User: The site on bacterial heat shock protein 15 mixes exposed hydrophobic side chains with acidic and basic ones. How can a nanobody cover the greasy part while accommodating charges of both signs?

The target sequence is: MSTSEITDDNETRIDKWLWAARFFKTRSLAAAAVKGGKVRVNGDRAKPSRLVKILDQLYIKRGDFSFDISIIAIAEKRVSARQAKLLYTETDKSIRQREKLTETIRIERKAAAQYGGRPDKQGRRNLMKLQGKV

The starting nanobody is: QVQLVESGGGLVQAGGSLRLSCAASGYTFGDDLIGWYRQAPGKERELVAGIKITRGKTYYADSVKGRFTISRDNAKNTVYLQMNSLKPEDTAVYYCAAHRSGGSNSTYWGQGTQVTVSS

Computed backbone of the complex, before any changes:
Amino acid sequence: MSTSEITDDNETRIDKWLWAARFFKTRSLAAAAVKGGKVRVNGDRAKPSRLVKILDQLYIKRGDFSFDISIIAIAEKRVSARQAKLLYTETDKSIRQREKLTETIRIERKAAAQYGGRPDKQGRRNLMKLQGKV
Amino acid sequence: QVQLVESGGGLVQAGGSLRLSCAASGYTFGDDLIGWYRQAPGKERELVAGIKITRGKTYYADSVKGRFTISRDNAKNTVYLQMNSLKPEDTAVYYCAAHRSGGSNSTYWGQGTQVTVSS
Repeated sequence: MSTSEITDDNETRIDKWLWAARFFKTRSLAAAAVKGGKVRVNGDRAKPSRLVKILDQLYIKRGDFSFDISIIAIAEKRVSARQAKLLYTETDKSIRQREKLTETIRIERKAAAQYGGRPDKQGRRNLMKLQGKV
Repeated sequence: QVQLVESGGGLVQAGGSLRLSCAASGYTFGDDLIGWYRQAPGKERELVAGIKITRGKTYYADSVKGRFTISRDNAKNTVYLQMNSLKPEDTAVYYCAAHRSGGSNSTYWGQGTQVTVSS
């Protein structure tokens, strides 16, 4: 008989997983994003209570940023930013698209600072959403 | 040096079968998820099957469930993908990947093997 103290095959709610993986700062924000159509599971809209598992494909929209990922591990609680990246794998296109937008925002902020301005409100919100602060 | 080497691809008629192999060297599969990805021309790579090596638990994308079976032979440090009831839409380059825990961007990839399913 093997020990049953460790279970490596759990399903969890998508809102909980998104919060645990730091895509959203709180579970309520994750649930609202799912209900609002910002998250698709295997191409379909989902309810916040939808159970997800390893190999489910998620499309996640946070502001103008998007993440196209596959789940490779389940977490039951919110983990560090470093550990969160171990829970999924992301497509190259998704990574490149986000990196390009981040660079665009940085360039706009640098230009605005040269003329005494500051980045617009949407640009600041997008950067915060990319960093998982909202 | 870590290497993953796929083999077993080829040309097959619709309804046929192929068995892919992924042999690792310089790396012993641990508590990792070993996955099979595929990439059709003009599309993103998709993860279609995975196995947690230590406990042998398997996972499948809906598009291949019931037709594909992933398995392991830990003595040979090898993972297999048995593909049955193949369809033309299964045509792709198939990649083996090892997702190790604990490292930034810690996925090892094989070179890929072409699977072509003709009508």

Reply: All structures and binding effects discussed here are computed, not measured. Initially, binder Leu33, Leu47, Tyr59 and His99 cover target Ile54, Leu55 and Ile72, while CDR2 meets the acidic target residues Asp8 and Asp9. Numbering runs sequentially along each chain, without an antibody scheme.

User: What happens with binder mutations Asp32 to Tyr and Lys52 to Arg?

Reply: Asp32, in CDR1, has no stable contact, and Lys52, in CDR2, grazes target Asp8. Predicted affinity is lower, so the starting design stays. Arg52 gains a salt bridge to target Asp8 and a hydrogen bond to the target Ile72 backbone, while Tyr32 finds no partner. Binder Leu33 loses target Ile54, which may outweigh those polar gains.

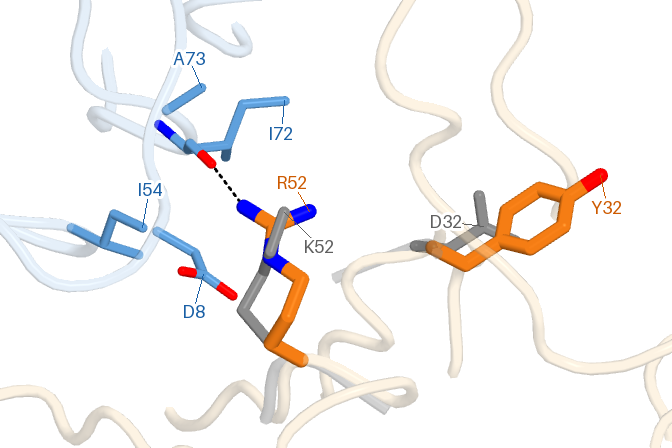
Lys52 to Arg and Asp32 to Tyr are shown with target Asp8, Ile54 and Ile72, with old side chains gray, new ones orange and target residues blue. Here and below, any dashes link polar atoms that lie close in one sampled model; the description keeps to bonds found in a majority of the models.

User: What about Gly50 to Trp with Ser101 to Trp?

Reply: Gly50, in CDR2, brushes target Leu55; Ser101, in CDR3, has no lasting contact. The modelled interface deteriorates sharply, leaving no reliable binding pose. Tryptophan may not fit where glycine sat, though either mutation could be responsible.

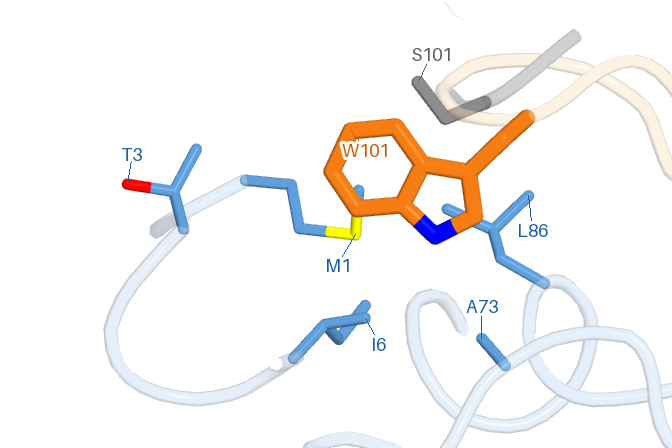
Ser101 to Trp is shown with target Ile6, Ala73 and Leu86.

User: And Tyr59 to Arg with Ser101 to Gln?

Reply: Unlike the unengaged Ser101, Tyr59 in CDR2 lies against target Ile54 and Leu55 and hydrogen-bonds to target Asp9 and the Asp8 backbone. This variant is far inferior by the score and cannot be placed confidently. Replacing aromatic cover with a charge is the likelier cause.

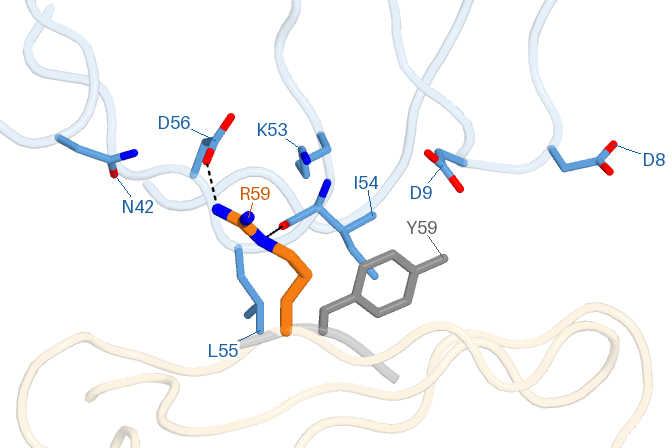
Tyr59 to Arg appears with target Asp8, Asp9, Ile54 and Leu55.

User: How do Arg55 to Ser and Gly103 to Glu fare?

Reply: Arg55, in CDR2, forms a salt bridge with target Asp8, and Gly103, in CDR3, skims target Leu86. The pair is expected to enhance affinity, giving the best design so far. Ser55 gives up the bridge and Glu103 still only skims that leucine, so the contacts do not explain the gain.

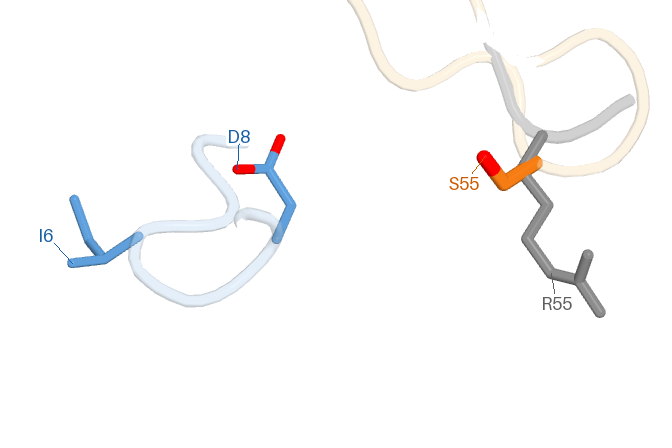
Arg55 to Ser is drawn with target Ile6 and Asp8.

User: What if Thr58 to Ala and Gly102 to Asp are added?

Reply: Neither Thr58 in CDR2 nor Gly102 in CDR3 steadily touches the target. Predicted affinity is higher, and both mutations join the best design so far. The new residues also lack stable contacts, leaving the cause unclear.

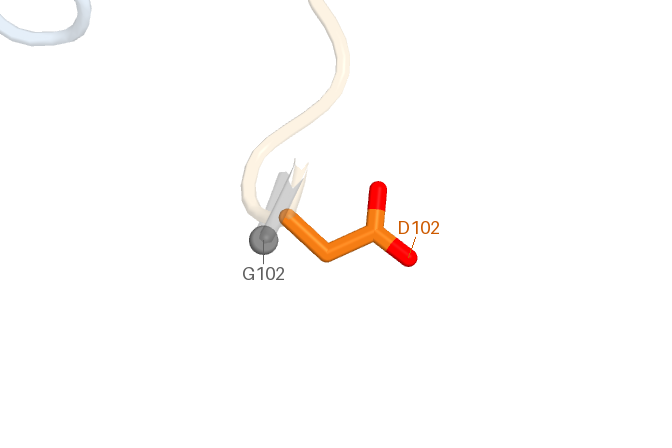
Gly102 to Asp is shown with no target residue close enough to draw.

User: And Lys57 to Arg with Ser101 to Ala?

Reply: In this background, Lys57 of CDR2 grazes target Asp8, and Ser101 grazes target Leu86. Predicted affinity is about level, so neither mutation is kept. Arg57 hydrogen-bonds to the target Asp8 backbone and rests on target Asn10, while Ala101 is unengaged. Binder Tyr37 loses target Thr89, possibly cancelling the gains.

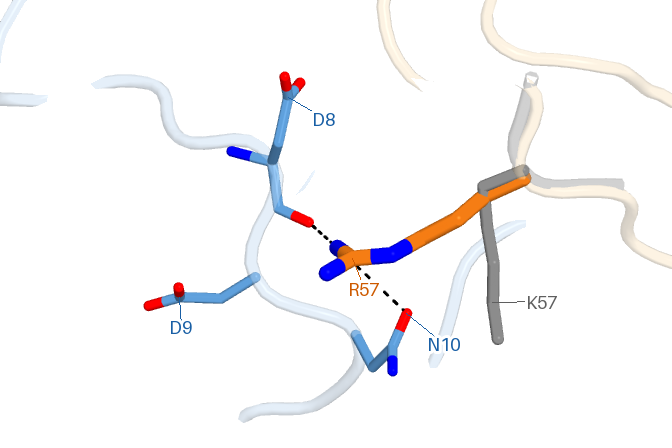
Lys57 to Arg appears with target Asp8, Asp9 and Asn10.

User: What comes of Lys52 to Asp and Ser104 to Tyr?

Reply: Lys52 now rests on target Ile54, and Ser104 in CDR3 just reaches target Arg82. The pair is expected to reduce affinity greatly, and no dependable pose emerges. Aspartate lacks lysine's long hydrocarbon stem and might repel target Asp8, but the tyrosine's bulk could also matter.

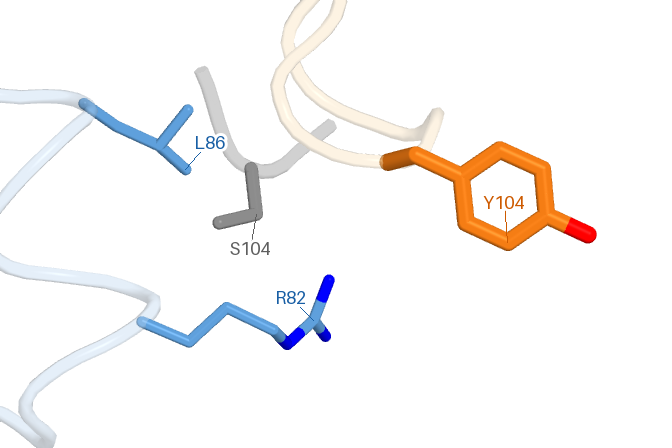
Ser104 to Tyr is overlaid on the earlier design's pose, with target Arg82 and Leu86.

User: What about Lys52 to Arg with Thr54 to Ser?

Reply: Lys52 contacts target Ile54, while its CDR2 neighbour Thr54 has no steady partner. The variant roughly ties by the score and is set aside. Arg52 again engages target Asp8 and the Ile72 backbone, and binder Glu103 forms a salt bridge with target Arg82. Lost packing, including binder Tyr37 against target Thr89, may offset these bonds.

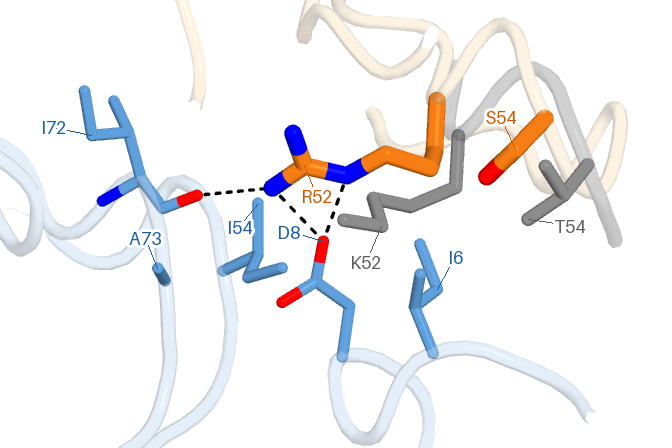
Lys52 to Arg and Thr54 to Ser are shown with target Asp8, Ile54 and Ile72.

User: And Leu33 to Ser with Tyr59 to Glu?

Reply: Leu33, in CDR1, covers target Ile54 and Ile72; Tyr59 covers target Ile54 and Leu55. Predicted affinity is far lower, with no trustworthy pose. The two polar replacements probably strip the hydrophobic patch of its cover, though their effects cannot be separated.

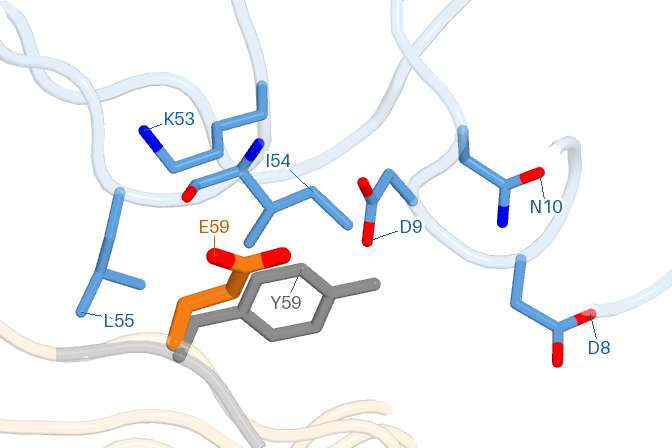
Tyr59 to Glu is overlaid on the earlier design's pose, with target Asp8, Ile54 and Leu55.

User: How about Ser101 to Gln and Ser104 to Gly?

Reply: These serines lightly touch target Leu86 and Arg82, respectively. The modelled interface is about as good, and the best design so far stands. Gln101 keeps its light touch, while Gly104 makes none. This tolerance of glutamine suggests that losing Tyr59 drove the earlier decline with Gln101.

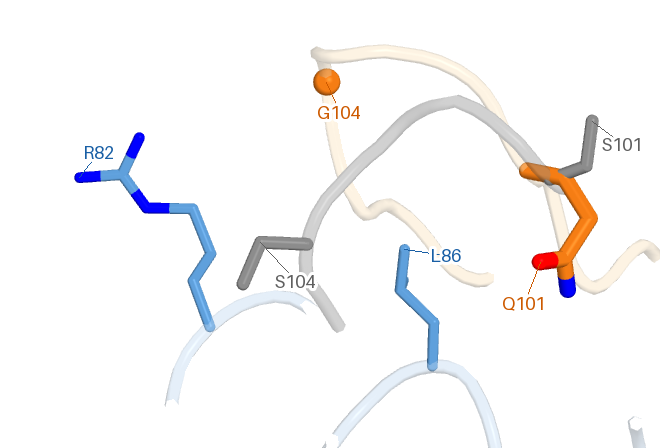
Ser101 to Gln and Ser104 to Gly appear with target Arg82 and Leu86.

User: What do Gly30 to Ser and Thr54 to Ser do?

Reply: Neither Gly30 in CDR1 nor Thr54 holds a target contact. Predicted affinity hardly moves, and neither mutation is retained. Both serines stay unengaged, which plausibly explains the indifference.

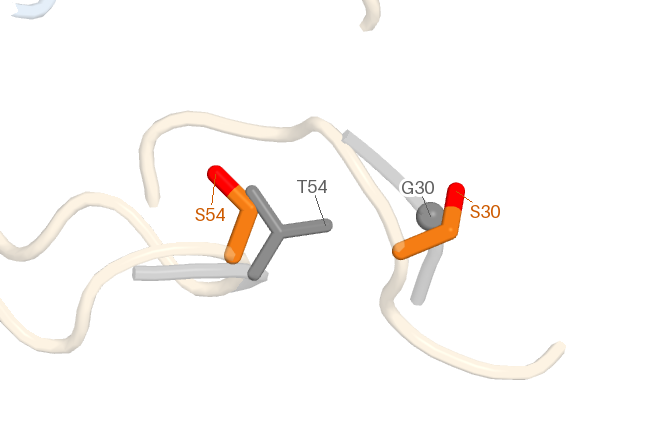
Thr54 to Ser and Gly30 to Ser are shown with no target residue near enough to draw.

User: And Leu33 to Phe with Ser104 to Asp?

Reply: Leu33 sits against target Ile54 and Ile72, and Ser104 brushes target Arg82. The variant is comparable by the score and is not adopted. Phe33 covers both isoleucines, suggesting that another hydrophobic side chain can serve here. Asp104 has no stable contact, although binder Asp102 and Asn105 gain hydrogen bonds with target Arg82 involving backbone atoms.

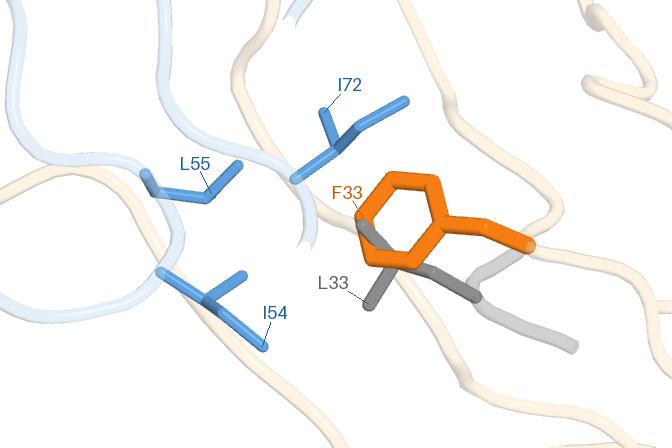
Leu33 to Phe is drawn with target Ile54, Leu55 and Ile72.

User: What about Lys52 to Tyr and Ser104 to Tyr?

Reply: Lys52 leans on target Ile54, with Ser104 at the fringe of target Arg82. The modelled interface deteriorates severely, and the binder's placement becomes uncertain. Either rigid ring might crowd the interface.

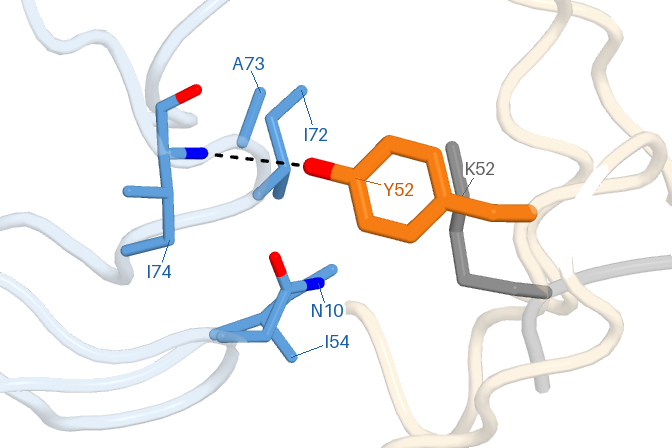
Lys52 to Tyr appears with target Asn10, Ile54 and Ile72.

User: And Tyr59 to Val with Ser104 to Ile?

Reply: Tyr59 spans target Ile54 and Leu55, whereas Ser104 scarcely meets target Arg82. Predicted affinity is much lower, without a credible pose. Valine is hydrophobic but may be too short to replace the ring; Ile104 could also contribute.

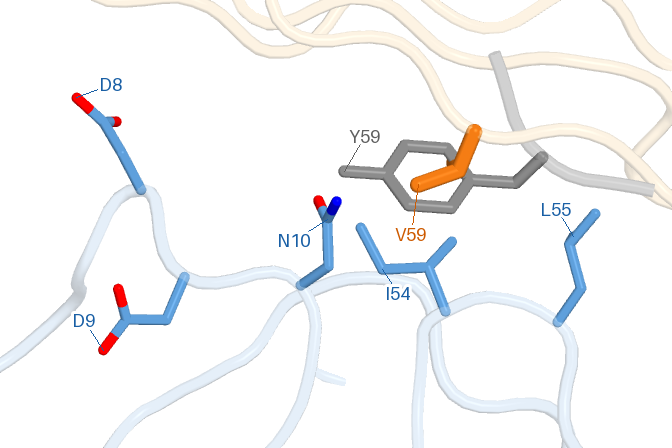
Tyr59 to Val is shown with target Asp9, Ile54 and Leu55.

User: What follows from His99 to Val and Ser104 to Phe?

Reply: His99, in CDR3, presses against target Ile72, and Ser104 grazes target Arg82. By the score this variant is greatly inferior, and its pose is unresolved. Lost histidine packing, added phenylalanine bulk or both could account for it.

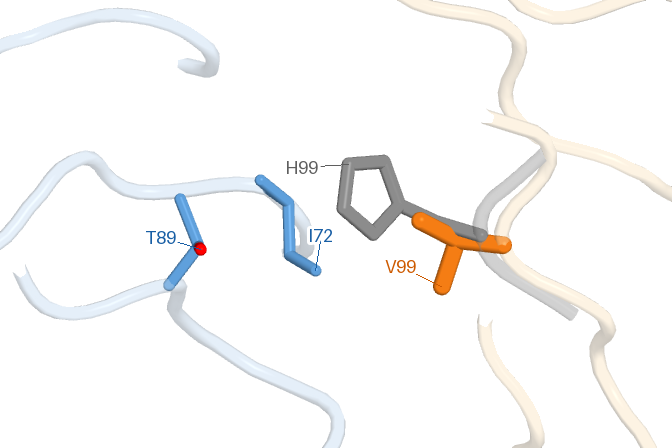
His99 to Val is overlaid on the earlier design's pose, with target Ile72 and Thr89.

User: How about Glu103 to Ile and Ser104 to Lys?

Reply: Glu103 skims target Leu86, and Ser104 skims target Arg82. Predicted affinity is essentially unchanged, so neither mutation is kept. Ile103 touches both target residues lightly and Lys104 has no steady contact, suggesting little dependence on a particular charge here.

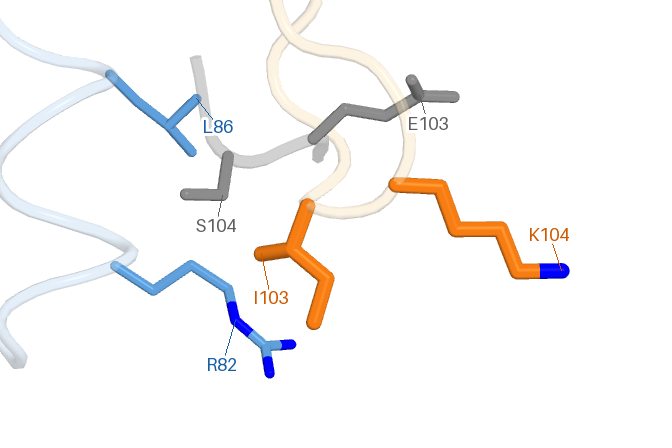
Ser104 to Lys and Glu103 to Ile appear with target Arg82 and Leu86, the old binder overlaid on the new pose.

User: Which design is best overall?

Reply: It carries Arg55 to Ser, Thr58 to Ala, Gly102 to Asp and Gly103 to Glu. Its predicted affinity is higher than the starting design's, and its interface is modelled with moderate confidence.

Its sequence is: QVQLVESGGGLVQAGGSLRLSCAASGYTFGDDLIGWYRQAPGKERELVAGIKITSGKAYYADSVKGRFTISRDNAKNTVYLQMNSLKPEDTAVYYCAAHRSDESNSTYWGQGTQVTVSS

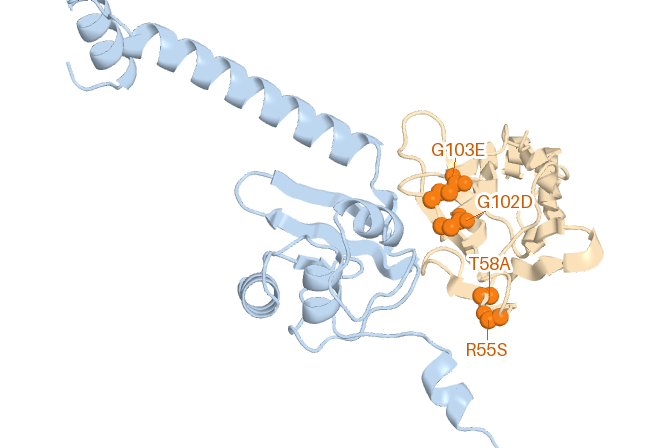
The final complex shows the target in pale blue and the binder in pale orange, with side chains that differ from the start as orange spheres.

User: What does this target want from a binder?

Reply: The predictions favor keeping target Ile54, Leu55 and Ile72 covered. On the binder, that means leucine or phenylalanine at 33, the ring of Tyr59, a long basic side chain at 52, and probably His99. The framework, never varied, adds Leu47 against target Leu55, Tyr37 against target Thr89, and Glu44, which forms a salt bridge with target Arg96 and hydrogen-bonds to the target backbone at Asp92 and Lys93.

The predicted gains come from peripheral mutation pairs that shrink CDR2 side chains and add acids to CDR3, with no single mutation isolated. The predictions disfavor replacing the central packing residues with short or acidic ones, and possibly adding bulk at binder position 50. Tyrosine, phenylalanine and isoleucine at binder position 104 also merit caution, although each accompanies the replacement of a packing residue.